Scientist: Which surface of the target, a JAB domain-containing protein from Streptomyces, does this minibinder cover?

Colleague: One face of a helix, together with neighbouring strands and loops, where hydrophobic side chains lie among polar and acidic ones. All the complexes here are models, and every binding outcome is a prediction drawn from them.

Scientist: The target sequence is: MTPQPVTAVLLTAQAARVITTELRTADHTIETGGILLGHHIRDTVTVRHAGTPGPAAVRTPTYFLRDLAHAQALADEAFTTDASVWIGEWHTHPTGPPAPSARDTATYRRLLGDAELGFHSIVALILAYRGGRWTESAWTCHGQCVTPVELTNSLVDKPL

The 67-residue binder starts as: RARFDREFFARLLRALDRASRDGDRESFERLQREYYRRLSSGGVPNDLRAFLLYQRIYRRFKAAEQR

Here is the predicted structure of the unmutated complex.
Amino acid sequence: MTPQPVTAVLLTAQAARVITTELRTADHTIETGGILLGHHIRDTVTVRHAGTPGPAAVRTPTYFLRDLAHAQALADEAFTTDASVWIGEWHTHPTGPPAPSARDTATYRRLLGDAELGFHSIVALILAYRGGRWTESAWTCHGQCVTPVELTNSLVDKPL
Amino acid sequence: RARFDREFFARLLRALDRASRDGDRESFERLQREYYRRLSSGGVPNDLRAFLLYQRIYRRFKAAEQR
């Protein structure tokens, strides 16, 4: 049974709080991010949990590699708590636009093309730092397409 | 060593999947502990694909337990 195409991404307050806390405390000149966990029901992806980089993460101005052992523990806990599963990722662009990079897009296409994984779509939440402010965008990646999508409960419309 | 780690990981995943299908919780949990140990100390891939492959098997096992 194939889920419907994603037309909206909803952040729960808990997930939004993790992301905004990381944005507030992290060095905005290097990338940070984490996994996104939640549910895809009909045409909506609800992000119930967001991860942080973890102690072994690699972060540079143009590259982010999350600590996957850290992510594993978070994913296990999320599934036990509310059956949340991996639905995508979030990360920052210190100097790039609020859109997936060519490297990001290549990664998503590789994952979507992997028959053993069986994903139909991946959500990417990208935050770009520009002029002392964060600009956010949500994207769905399906097939070979990367498409913007409505984000409910915007992170950057509220004071950080 | 990367190729060897991927081959070992594939065998580990197949063994986990078999234990799940057989309802063999003890074997599944033993193999799971081995996976976590190697994730920390090396010997299995530590990339996003590997993470996601394991998560898929884990979810299937937990769903089967509830039946």

Each round edits the best design so far, beginning with N46D. The binder's loop residue Asn46 only grazes the target's Leu68. What happens?

Colleague: Predicted affinity hardly moves, so the edit is dropped. Asp46 rests against the target's Leu65, and the binder's Phe51 reaches the target's Ile35, without apparent benefit.

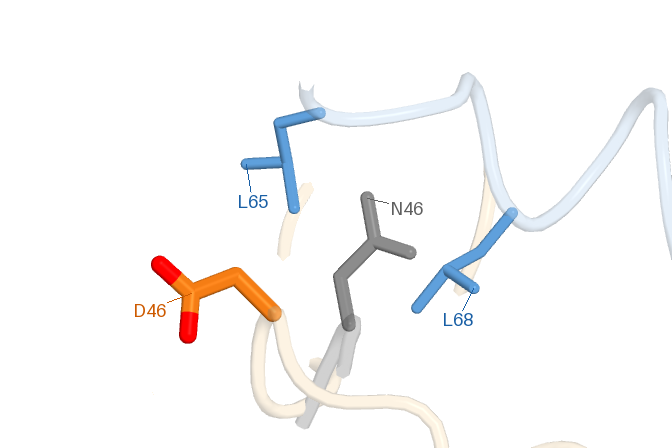
N46D near the target's Leu65 and Leu68, with the old binder overlaid on the new pose; close-ups show the old side chain gray, the new one orange and target residues blue. The close-ups each come from a single predicted structure, whose polar contacts are dashed; a bond that most other predictions lack is treated as absent in the text.

Scientist: What about L52R? Leu52, on the binder's third helix, nestles against the target's Trp86, Leu111, Leu117 and Phe119.

Colleague: That design is less likely to bind, by the model, and Leu52 stays. No reliable pose emerges. Burying a charge among those hydrophobic side chains is probably too costly.

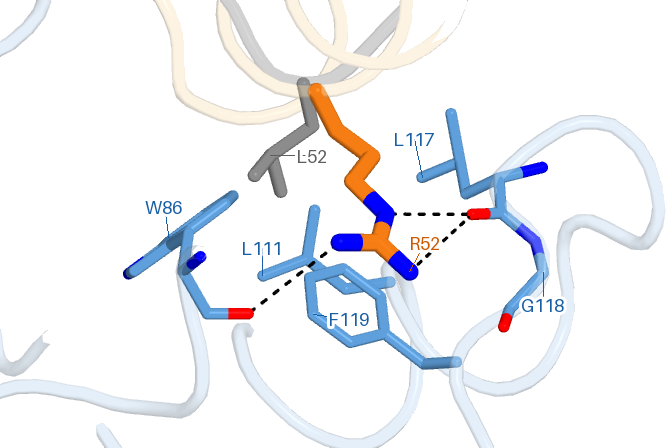
L52R beside the target's Trp86, Leu111, Leu117 and Phe119.

Scientist: And E7R? Glu7, on the binder's first helix, has no lasting contact with the target.

Colleague: It ranks about level and is not kept. Arg7 finds no partner either, so the charge reversal seems too remote to matter.

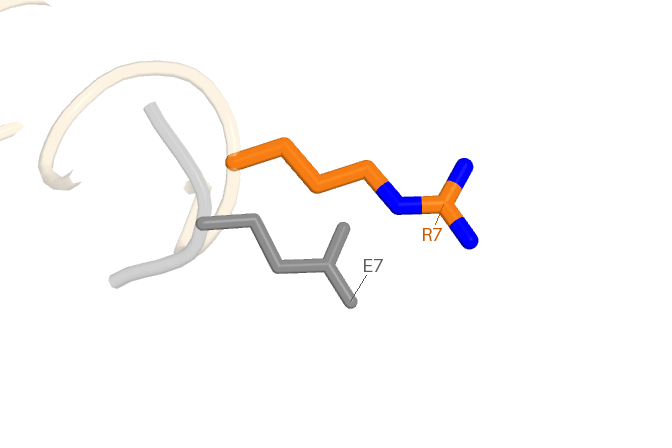
E7R, with no target residue near enough to draw.

Scientist: Arg56, on the binder's third helix, hydrogen-bonds to the backbone of the target's Glu116. How does R56H fare?

Colleague: Predicted binding is much the same, and Arg56 remains. The shorter histidine loses that bond, while the binder's Asn46 settles against the target's Leu65 and Leu68 and bonds to its Arg66 backbone. Those changes may offset each other.

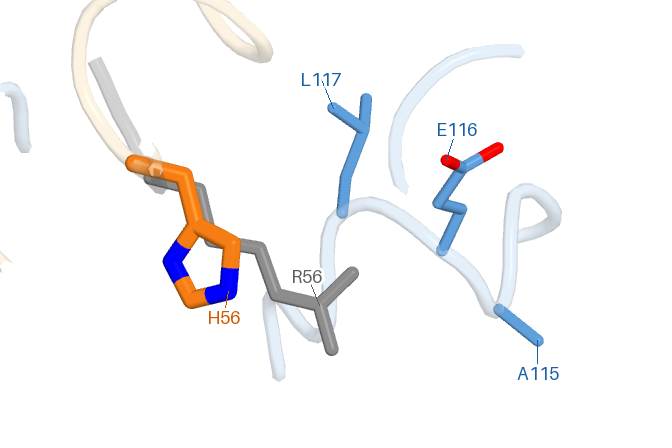
R56H near the target's Ala115, Glu116 and Leu117.

Scientist: On that same helix comes R49Y. The binder's Arg49 lies against the target's Asp114 and forms salt bridges with it and Glu116.

Colleague: The modelled interaction gets weaker, so the arginine stays. Tyr49 touches the target's Asp114 and Leu117, and the binder adds packing on Leu68, but the salt bridges vanish. This acidic loop apparently prefers a positive partner.

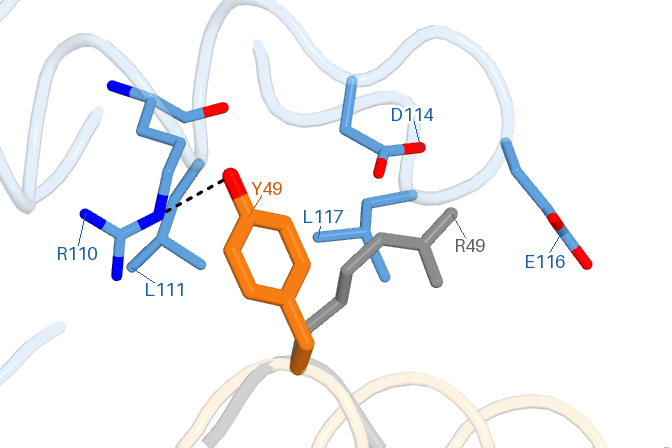
R49Y beside the target's Asp114, Glu116 and Leu117.

Scientist: What does I57S do? Ile57, also on the binder's third helix, makes no consistent target contact.

Colleague: Predicted affinity rises, making this the best design so far. Ser57 makes no such contact either. Elsewhere, the binder's Leu39 gains the target's Leu68, and Asn46 gains Leu65 and a bond to the Arg66 backbone. The binder's Arg49 stops packing against Asp114, and Gln55 loses its bond to Asp76. A smaller side chain may let the helices settle differently, but the contacts offer no direct explanation.

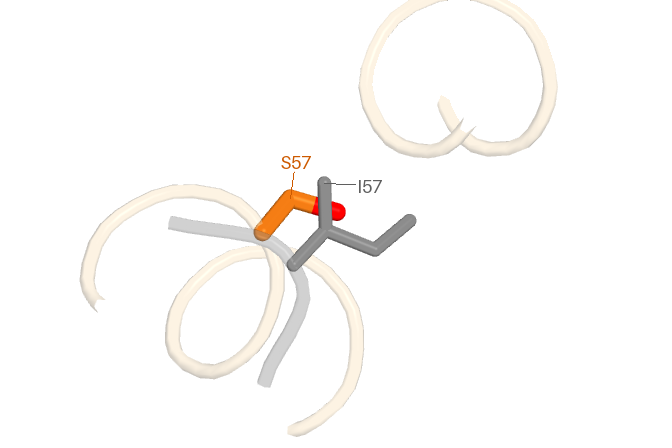
I57S, with no target residue within drawing range.

Scientist: Next is V44P. Val44, in the binder's loop, just brushes the target's Leu68.

Colleague: This ranks lower and is discarded. Pro44 brushes Leu68 too, but the binder's Asn46 and Gln55 lose their bonds to the target backbone at Arg66 and Trp86. Proline's rigid ring may distort the loop.

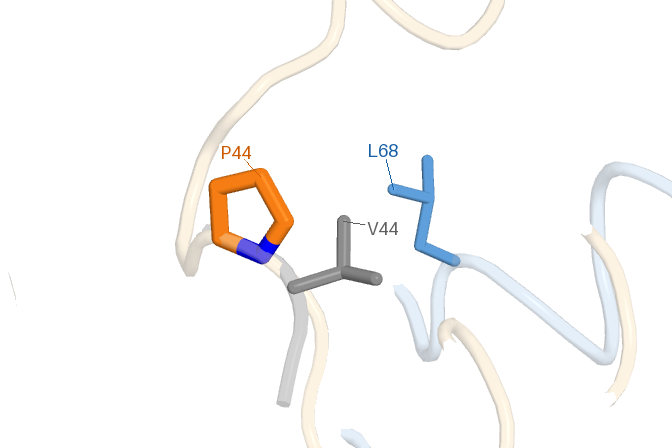
V44P near the target's Leu68.

Scientist: And G43D, next door? The binder's Gly43 has no regular partner on the target.

Colleague: There is no appreciable change in predicted affinity, so glycine is retained. Asp43 also stays clear, and although the binder's Leu52 slips off the target's Leu111, the substitution seems tolerated.

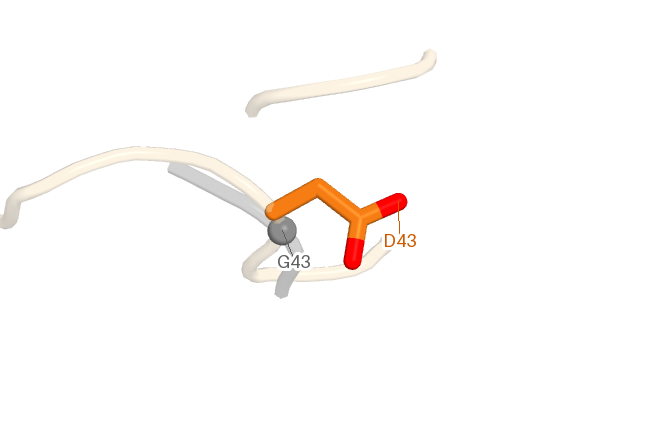
G43D, with no target residue close enough to show.

Scientist: How do L48V and R59V fare together? On the binder's third helix, Leu48 touches the target's Arg66 and Leu111, and Arg59 lies against its Phe79 and Val85.

Colleague: Predicted binding is weaker, and neither is kept. Val48 holds only Leu111, Val59 only Phe79, and the binder's Asn46 loses a hydrogen bond to Arg66. Valine may be too short, though the effect cannot be assigned to either edit.

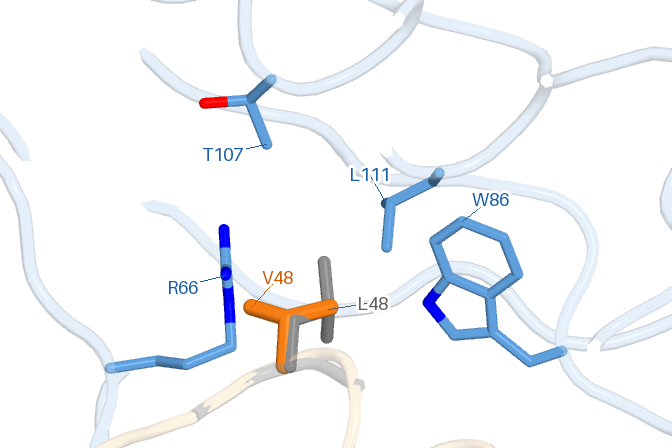
L48V among the target's Arg66, Trp86, Thr107 and Leu111.

Scientist: What about R18E with Q32R? Neither Arg18, on the binder's first helix, nor Gln32, on its second, steadily touches the target.

Colleague: The modelled interaction gets stronger, and both carry forward. Arg32 forms a salt bridge with the target's Asp76, while Glu18 remains out of contact. That bridge is a plausible cause, but neither edit is tested alone.

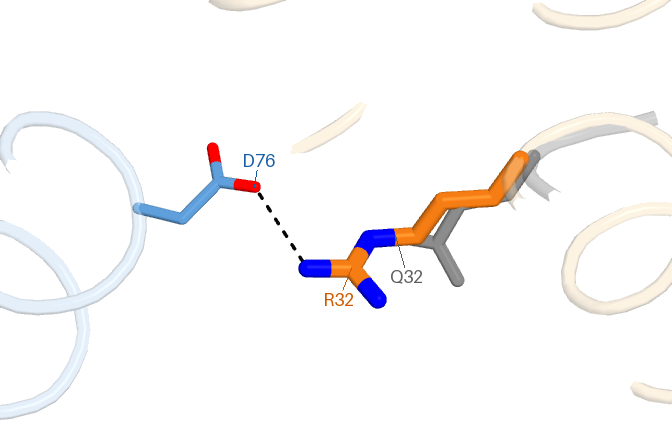
Q32R beside the target's Asp76.

Scientist: Then comes L39I. Leu39, on the binder's second helix, sits against the target's Leu68, Ala69 and Gln72.

Colleague: The design is more likely to bind, by the model, and becomes the best design so far. Ile39 touches the same residues, and the binder's Asn46 adds contact with Leu68. Branching nearer the backbone may fit this helix face better, though the contacts barely distinguish the two.

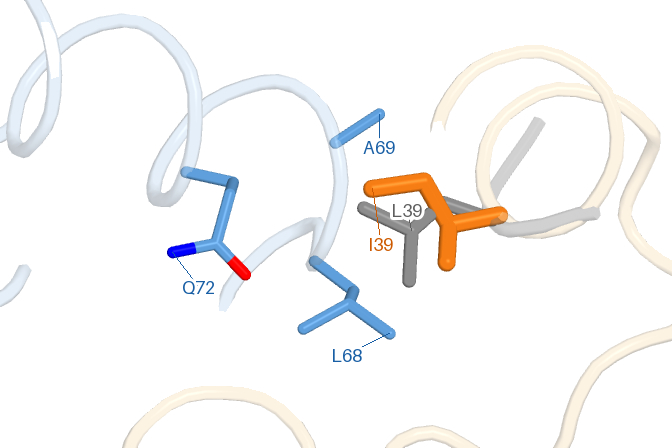
L39I against the target's Leu68, Ala69 and Gln72.

Scientist: Now V44I with L48F. The binder's Val44 skims the target's Leu68, and Leu48 meets its Arg66, Trp86 and Leu111.

Colleague: Predicted affinity falls, so both are dropped. Ile44 has no stable contact, and Phe48 trades Leu111 for the target's Ile35. The binder's Asn46 loses a bond to Arg66, and its Gln55 shifts from Val85 and Trp86 to Gln72 and Ala75. Leucine may suit this space better than smaller or larger residues, but both replacements come with another edit.

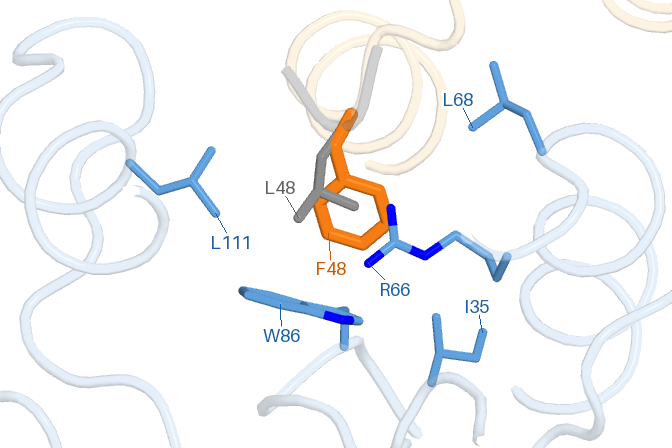
L48F among the target's Ile35, Arg66, Trp86 and Leu111.

Scientist: And Y36R? Tyr36, on the binder's second helix, lies along the target's Gln72 and Ala73, hydrogen-bonding to their backbone and to Asp76.

Colleague: It ranks lower, leaving Tyr36 in place. Arg36 finds no firm contact, the binder's Phe51 loses Ile35, and its Gln55 loses Val85 and Trp86. Even near an aspartate, positive charge seemingly cannot replace the ring and hydroxyl.

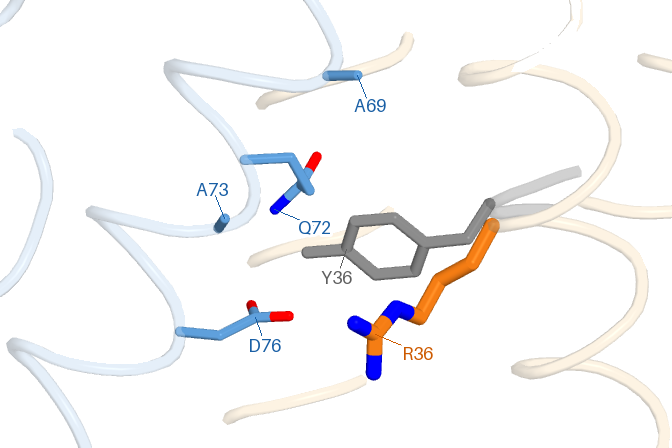
Y36R near the target's Gln72, Ala73 and Asp76.

Scientist: N46D comes up again. The binder's Asn46 now touches the target's Leu65 and Leu68 and hydrogen-bonds with Arg66, including its backbone.

Colleague: The modelled interaction is about as strong as before, so Asn46 stays. Asp46 instead forms a salt bridge with the target's Arg110, while the binder's Val44 and Asp47 lean on Leu68. The loop appears to have comparable alternative arrangements.

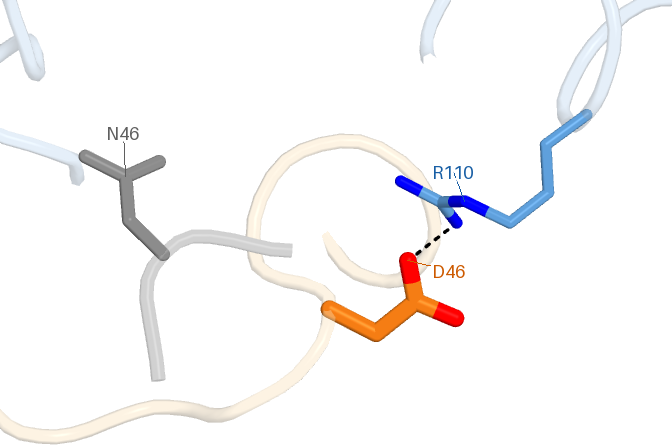
N46D near the target's Arg110, with the old binder overlaid on the new pose.

Scientist: What about Y35T? Tyr35, on the binder's second helix, both rests on and hydrogen-bonds to the target's Gln72.

Colleague: Predicted binding is far weaker, and the edit is rejected. The model cannot place this binder with confidence. Threonine keeps a hydroxyl but probably lacks the reach, and the ring may also support the binder's own fold.

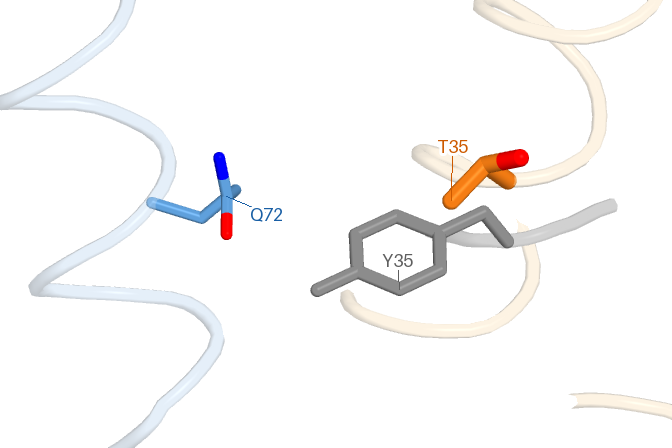
Y35T near the target's Gln72.

Scientist: And P45A with F51L? The binder's loop residue Pro45 grazes the target's Leu68. Phe51, on its third helix, contacts the target's Ile35, Leu68, Ala71, Gln72, Ala75 and Trp86.

Colleague: Predicted affinity falls, and neither carries forward. Ala45 still grazes Leu68, but Leu51 loses Ile35, Ala75 and Trp86, and the binder's Tyr36 stops packing against Ala73. An underfilled pocket is a likely reason, though a looser loop could contribute.

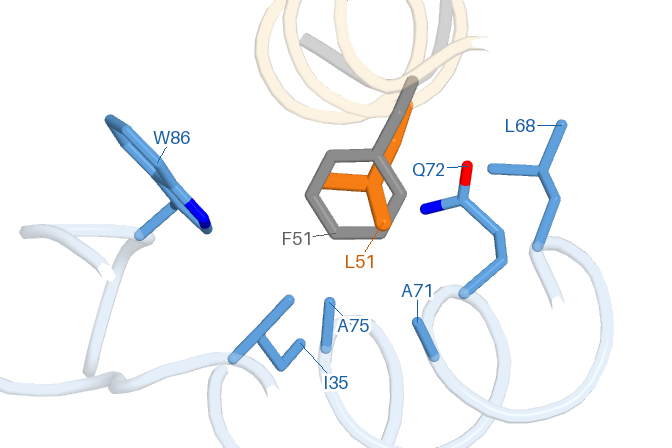
F51L among the target's Ile35, Leu68, Ala71, Gln72, Ala75 and Trp86.

Scientist: Which design is best overall?

Colleague: The one carrying I57S, R18E, Q32R and L39I. It ranks far higher than the start, with a confidently predicted interface.

Its sequence is: RARFDREFFARLLRALDEASRDGDRESFERLRREYYRRISSGGVPNDLRAFLLYQRSYRRFKAAEQR

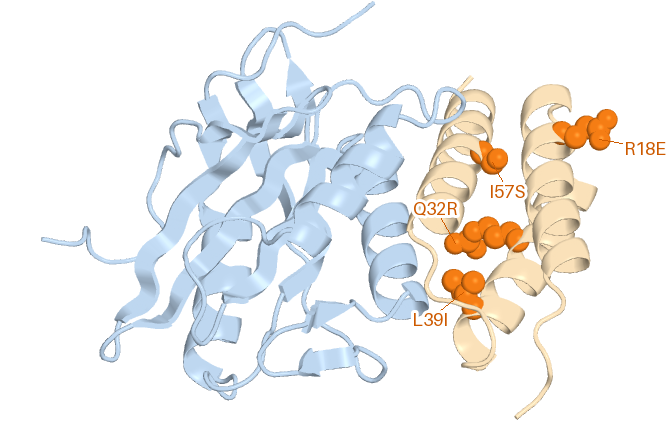
The final complex, with the target pale blue, the binder pale orange and the side chains changed from the start as orange spheres.

Scientist: So what does this target want from a binder?

Colleague: The predictions favor a hydrophobic centre: binder Leu52 against the target's Trp86, Leu111, Leu117 and Phe119, probably supported by Leu48 and Phe51. Along the target's helix, they favor binder Tyr35 and Tyr36 around Gln72, and Ile39 over Leu68 and Ala69. The binder's Tyr58, Arg59 and Lys62 cover the target's Phe79, though none is tested alone.

At the acidic edges, they favor binder Arg49 facing Asp114 and Glu116, and probably Arg32 facing Asp76. Away from the contact surface, serine is preferred to isoleucine at binder position 57. They argue against charge at binder position 52, proline at 44, and giving up the tyrosine rings or the salt bridges of Arg49.